A cysteine set in a helix, amid glycines, leucines and aromatic rings, marked the site on this target, a glutathione S-transferase C-terminal domain-containing protein from Gammaproteobacteria. The binder was a nanobody. All structures and binding outcomes here came from computation, not experiment.

Target sequence: MNILTPWAKASCSPPGERRWACLTRQALGDGMLDAAMLARYEGLVRHPKLQSEAWYKAQLEKIHAALDEIERQADILEALPLEIGTLTLGCALGYLDFRFPELDWRRDHPQAERWFAKFDHQPAMAATRPHV

Starting nanobody: EVQLVESGGGLVQPGGSLRLSCAASGRTDNTLLMGWYRQAPGKGRELVAGIIAVVGLAGYADSVKGRFTISRDNAKNTLYLQMNSLRPEDTAVYYCAFLILDESPEHLRPYFYWGQGTLVTVSS

In silico complex, binder last:
Amino acid sequence: MNILTPWAKASCSPPGERRWACLTRQALGDGMLDAAMLARYEGLVRHPKLQSEAWYKAQLEKIHAALDEIERQADILEALPLEIGTLTLGCALGYLDFRFPELDWRRDHPQAERWFAKFDHQPAMAATRPHV
Amino acid sequence: EVQLVESGGGLVQPGGSLRLSCAASGRTDNTLLMGWYRQAPGKGRELVAGIIAVVGLAGYADSVKGRFTISRDNAKNTLYLQMNSLRPEDTAVYYCAFLILDESPEHLRPYFYWGQGTLVTVSS
Repeated sequence: MNILTPWAKASCSPPGERRWACLTRQALGDGMLDAAMLARYEGLVRHPKLQSEAWYKAQLEKIHAALDEIERQADILEALPLEIGTLTLGCALGYLDFRFPELDWRRDHPQAERWFAKFDHQPAMAATRPHV
Repeated sequence: EVQLVESGGGLVQPGGSLRLSCAASGRTDNTLLMGWYRQAPGKGRELVAGIIAVVGLAGYADSVKGRFTISRDNAKNTLYLQMNSLRPEDTAVYYCAFLILDESPEHLRPYFYWGQGTLVTVSS
């Protein structure tokens, strides 16, 4: 799934050589969100007789691989400005907190946790949430 | 059917302040991201500030940290950008954007919705 239209992605990317790294990080976050949404669909929406444990586990494996990649590059992320690539990674991690709290994704990803903690909390936020 | 309407732009001197508003209407209850972007003449559009809506965390571009504050008022369905200590290089058209997920089984696709923009001019 694409969380941004192709036009919006192109217009928001930094120029030059940094563009490809930004687009790659955006694709990593998009892929993680897609896997999370597919896992959620399989567990909550698909008819029980059509559900596949192997398919569900494959989506979780994609999420874990994406988390491992974020962990591996966390030092680089700390040096990067807010841009569409880093925002998309932050969005994906936030979605895991919202819909997959049982994953406890921070346990094996302390560098990613430190990077994610740099986002400021909004005072008095009444967040609009995906279906509660 | 989602509509975003920005307001609050204008002409201001360096060091001044403005508060931008983005009034949202329509179905916004599945919003993943909210943000402000800006585009100076002849430049690409850049992310200024964003909120990860489901967990209420904000982030800022380095060029605006400490000067700009993003916030929202869910009762008014409105996103804000408080801009202080404005500089000539902040001159741009400012756009709000929401990333909204349709969780329908056939439409698990987030879409960006954009406002039409509001002009901020910082000039002596």

At the outset, that cysteine, target C91, lay against binder L33 of CDR1 and I52 of CDR2. Each mutant was compared with the parent, the best design up to that point, and only a mutant that ranked better passed on its substitutions.

## Mutant 1

D to N at position 29, L to I at 32 and M to L at 34 in CDR1, with P to F at 105 in CDR3, ranked worse. Residue 32 moved from target Y95 to C91, and residue 105 from target Y41 to V45, while 29 and 34 lost faint contacts. Leaving both tyrosines may have outweighed gains elsewhere, including a hydrogen bond from binder E103 to target Y95.

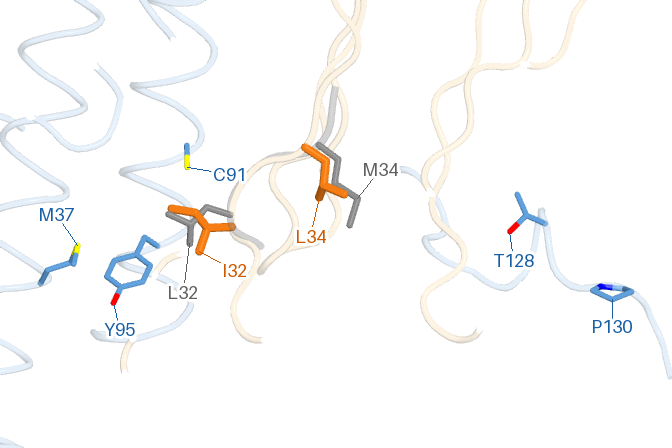
L to I at 32 and M to L at 34 near target C91, Y95 and T128, with old side chains gray, new ones orange and target residues blue. The close-ups each come from a single predicted structure, whose polar contacts are dashed; some don't hold up in repeat predictions, and the text doesn't count them.

## Mutant 2

L to F at position 33 and I to Q at 51 in CDR2 were predicted to impair binding severely. Binder L33 had rested on target L87 and C91, and binder I51 on target Q122. The mutant could not be placed reliably, so crowding by the larger ring remained conjecture.

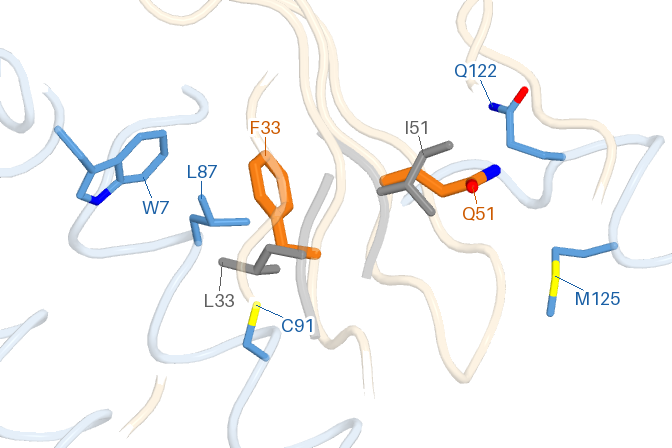
L to F at 33 and I to Q at 51, with target L87, C91 and Q122.

## Mutant 3

With L to I at position 33, V to G at 54, A to I at 58 and L to G at 108, predicted affinity decreased sharply. No dependable complex emerged. The glycines removed side chains that had met target G94, F98 and P130 (position 54) and Y41 (position 108), a plausible cost that could not be separated from the other changes.

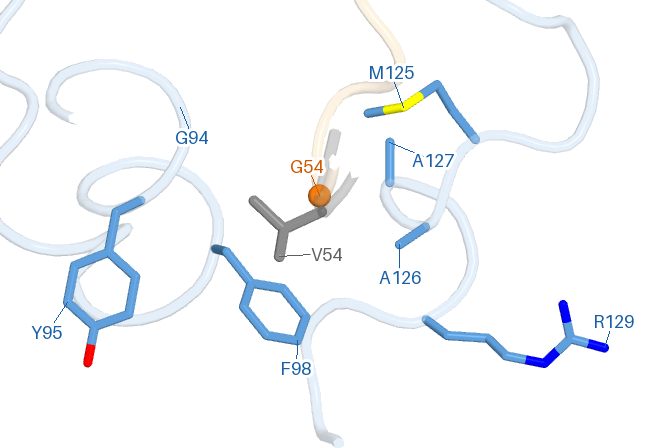
V to G at 54, with target G94, F98 and R129.

## Mutant 4

A to L at position 58 in CDR2 and L to P at 108 in CDR3 were predicted to improve binding. Binder L58 kept the backbone hydrogen bond to target D120 and added packing against D120, H121 and Q122, while the proline preserved contact with target Y41. The broader leucine surface probably helped, although neither substitution was tested alone. Both entered the parent.

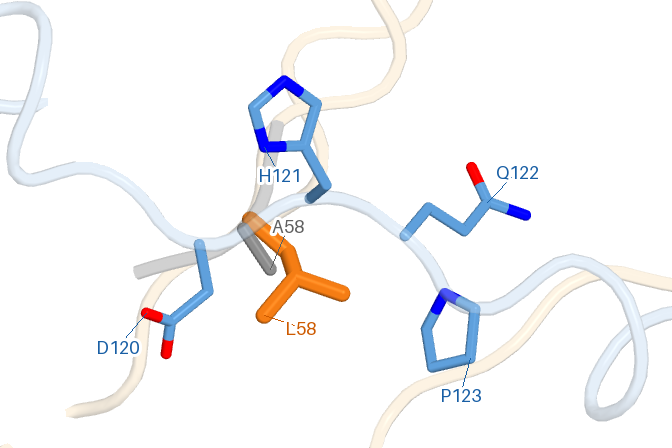
A to L at 58, with target D120, H121 and Q122.

## Mutant 5

P to K at position 110 in CDR3 was expected to enhance affinity greatly. Proline had touched only target M37. Lysine lay along target L33 and M37 and formed salt bridges with D30 and D34, its hydrocarbon stem and charged tip apparently matching a greasy patch edged with acids. Binder framework R45 also gained a backbone hydrogen bond to target S11. K110 was carried forward.

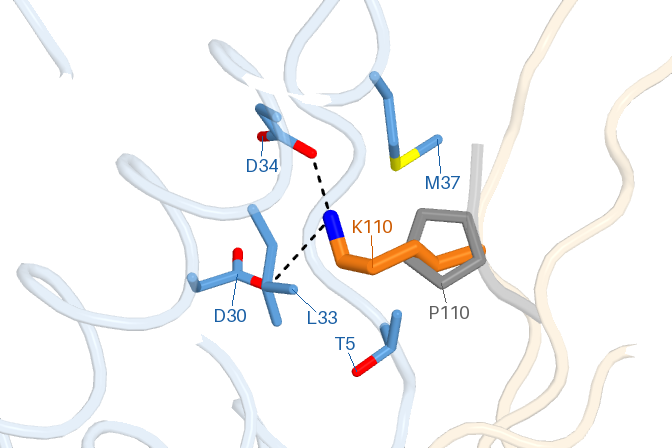
P to K at 110, with target D30, L33, D34 and M37.

## Mutant 6

L to I at position 58 and R to E at 109 left predicted affinity about the same. Isoleucine lost target H121 but retained Q122 and the backbone bond to D120. Residue 109 only grazed the target, which may explain why reversing its charge was tolerated.

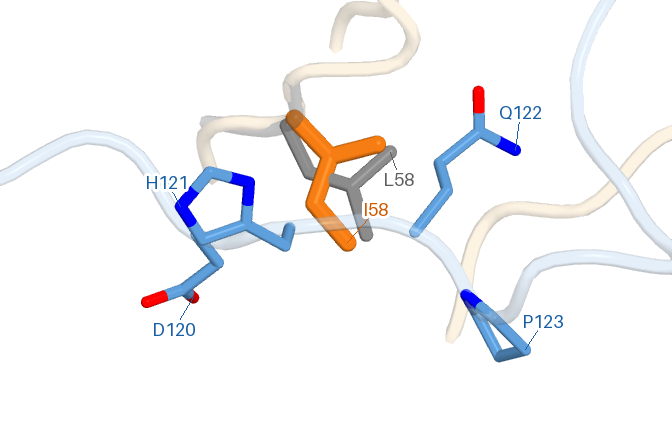
L to I at 58, with target D120, H121 and Q122.

## Mutant 7

V to R at position 54, G to L at 56 and L to Y at 57, with R to M at 109, ranked far worse. Residue 57 kept target F119 but exchanged F116 and H121 for L82 and L87. The backbone bonds from binder 56 and 58 to target Q122 and D120 both vanished, suggesting that the bulkier CDR2 no longer fitted along that target loop.

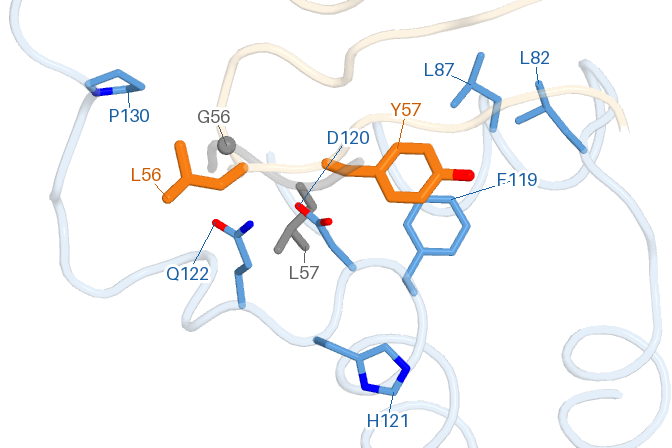
L to Y at 57 and G to L at 56, with target L82, L87, F119 and Q122.

## Mutant 8

G to D at position 56 ranked about level with the parent. The backbone bond to target Q122 survived, and small packing gains and losses appeared elsewhere. That bond evidently did not require glycine.

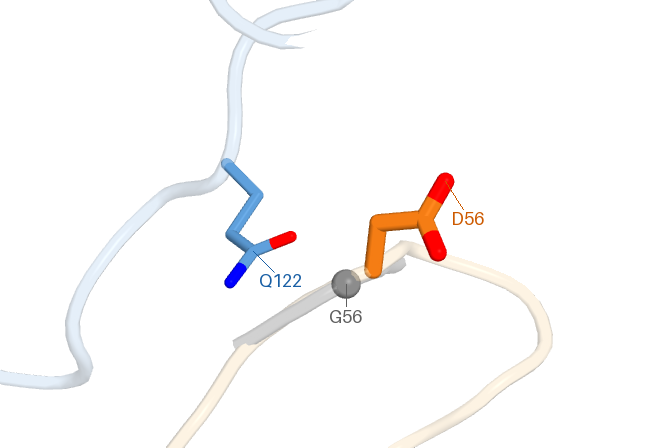
G to D at 56, with target Q122.

## Mutant 9

G to E at position 59 in CDR2 and E to D at 103 in CDR3 were expected to reduce affinity. Binder E59 gained packing on target L82 and F119, but residue 103 lost its salt bridges to target R40 and R99 and its hydrogen bond to Y95. Aspartate, equal in charge but one methylene shorter, probably could not reach them.

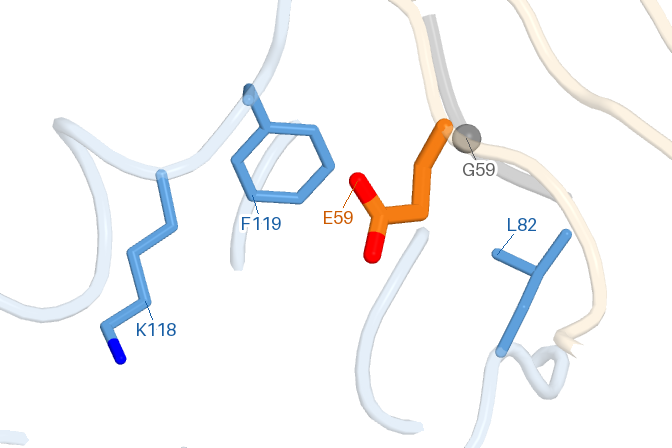
G to E at 59, with target L82 and F119.

## Mutant 10

L to D at position 33, G to D at 50, V to I at 55 and R to Y at 109 were predicted to impair binding greatly. Modelling gave no trustworthy arrangement. In the parent, residue 33 faced target L87 and C91, and residue 50 sat near target L82, so the cost of burying carboxylates in nonpolar surroundings was one likely explanation.

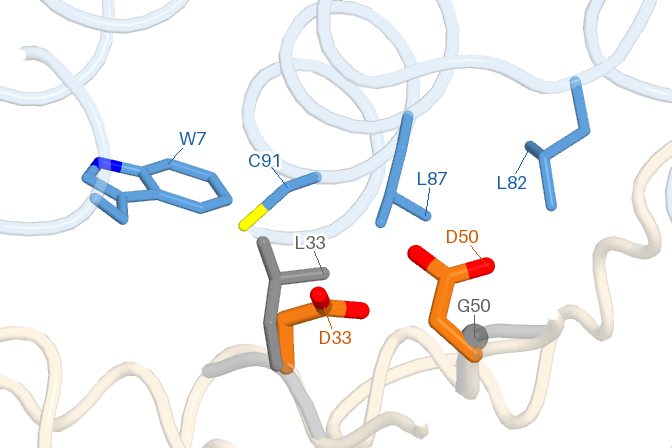
L to D at 33 and G to D at 50, laid onto the parent's pose beside target L82, L87 and C91.

## Mutant 11

With A to V at position 53 in CDR2, and L to V at 101, S to G at 104 and E to Q at 106 in CDR3, predicted affinity increased. Residue 101 kept target M37 but left Y95, against which binder E103 now packed. The other three positions made little or no contact before or after, so the contacts did not clearly explain the gain. All four substitutions joined the parent.

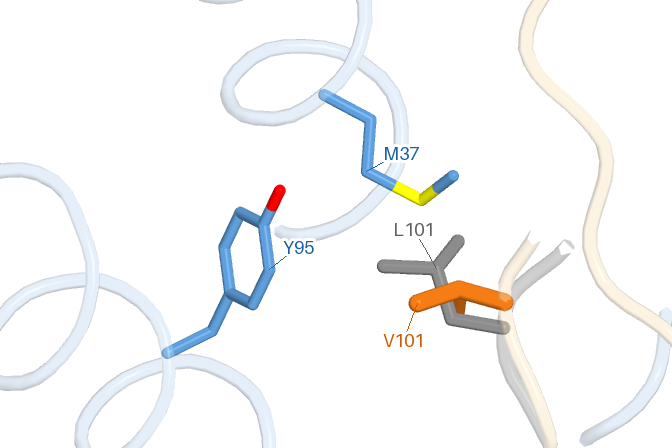
L to V at 101, with target M37 and Y95.

## Mutant 12

N to K at position 30 and L to R at 32, both in CDR1, ranked worse. Binder L32 had covered target L33, C91 and Y95. Arginine instead lay against target F98, close to the positive charge of R99, while residue 30 lost its glancing contact with that same residue. Lost packing and repulsion may both have contributed.

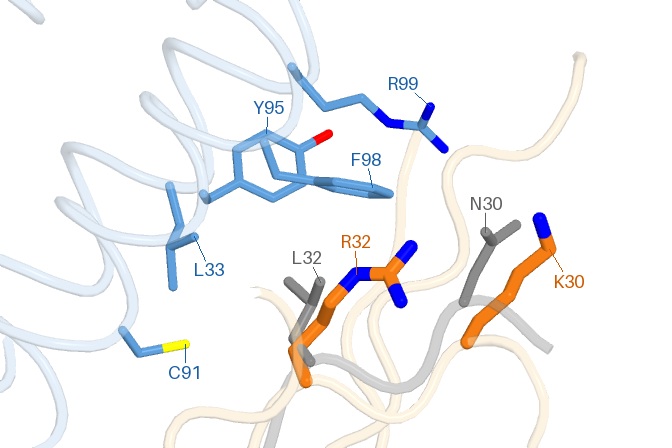
L to R at 32 and N to K at 30, with target C91, Y95, F98 and R99.

## Mutant 13

L to Q at position 57 and G to I at 104 were expected to reduce affinity sharply. Glutamine made new hydrogen bonds to target F116 and D120, but the nanobody shifted and residues 56 and 58 lost their backbone bonds. Residue 104 still only brushed target Y41. The new polar contacts seemed a poor exchange for the original seating of CDR2.

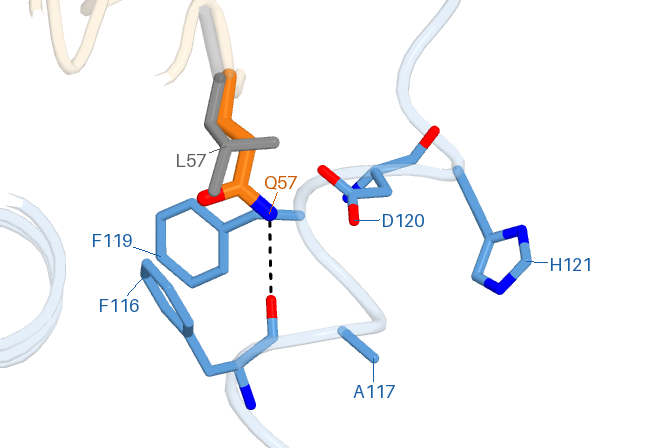
L to Q at 57, with target F116, F119, D120 and H121.

## Mutant 14

After I to Y at position 52, V to S at 55, L to N at 99 and P to M at 108, predicted affinity decreased steeply. Tyrosine bonded to the backbone of target L87 but lost F119. Serine left target G94, asparagine left target I3, and methionine traded target L38 for R40. Several nonpolar losses may have added up, with no single cause identifiable.

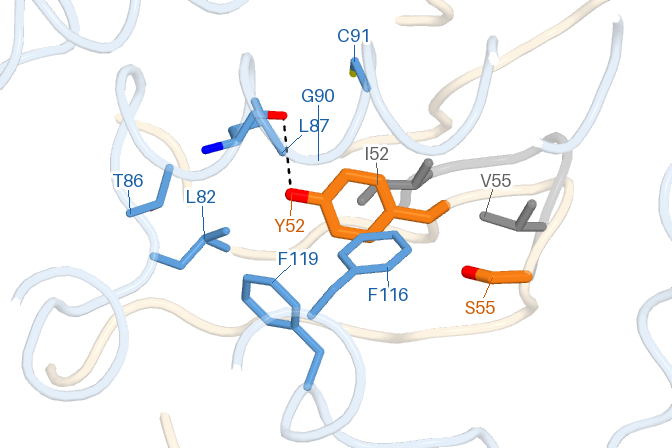
I to Y at 52 and V to S at 55, with target L87, G90, C91 and F119.

## Mutant 15

G to R at position 50 in CDR2 ranked far worse. Glycine had made only marginal contact with target L82, and the mutant yielded no credible complex. There was probably no room for a long, charged side chain, a reminder that a position with few contacts need not be free to vary.

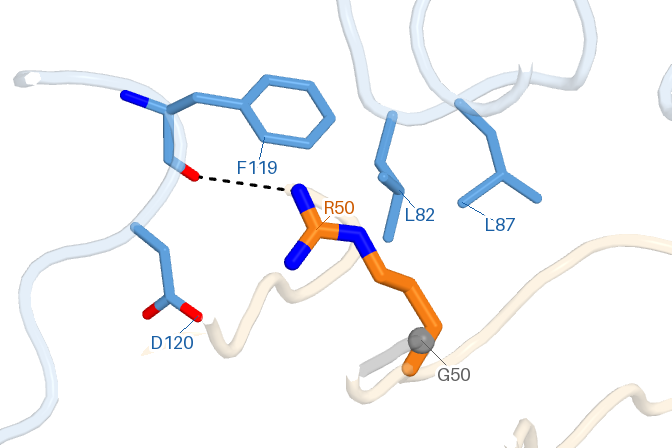
G to R at 50, with target L82, L87 and F119.

## The resulting design

The best design was mutant 11, which also carried the substitutions of mutants 4 and 5. It ranked far better than the starting nanobody, and its interface was predicted with confidence.

Final sequence: EVQLVESGGGLVQPGGSLRLSCAASGRTDNTLLMGWYRQAPGKGRELVAGIIVVVGLLGYADSVKGRFTISRDNAKNTLYLQMNSLRPEDTAVYYCAFLIVDEGPQHPRKYFYWGQGTLVTVSS

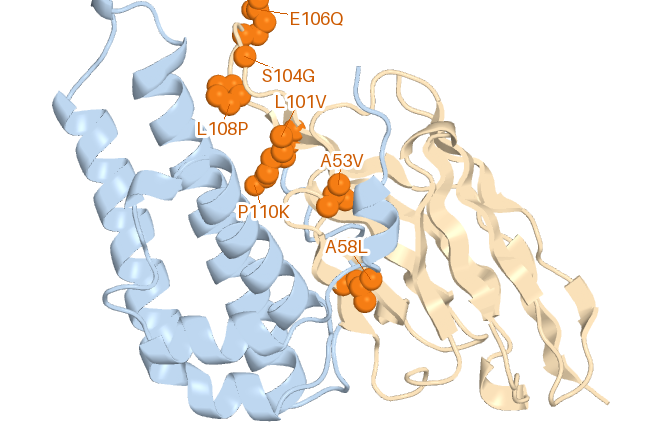
The final complex, with the target pale blue, the binder pale orange and side chains that differ from the start as orange spheres.

The predictions favored an aliphatic core: binder L32, L33 and I52 around target C91, V54 and V55 against target F98 and G94, and L57 against target F116 and F119. Beside it, binder 56 and 58 paired backbone to backbone with target Q122 and D120. Glycine or aspartate served at 56, and leucine or isoleucine at 58.

In CDR3, they favored nonpolar cover for target M37 and Y41, supplied by V101 and P108, and two long, charged side chains. Binder E103 reached target R40 and R99, and binder K110, the only gain traced to a single substitution, reached target D30 and D34.

They disfavored arginine in place of binder G50. On the less certain evidence of combined substitutions, they also disfavored charge at binder 32 or 33, aspartate at 50, a shorter acid at 103, and polar or bulky replacements at 52 and 57, even where these added hydrogen bonds.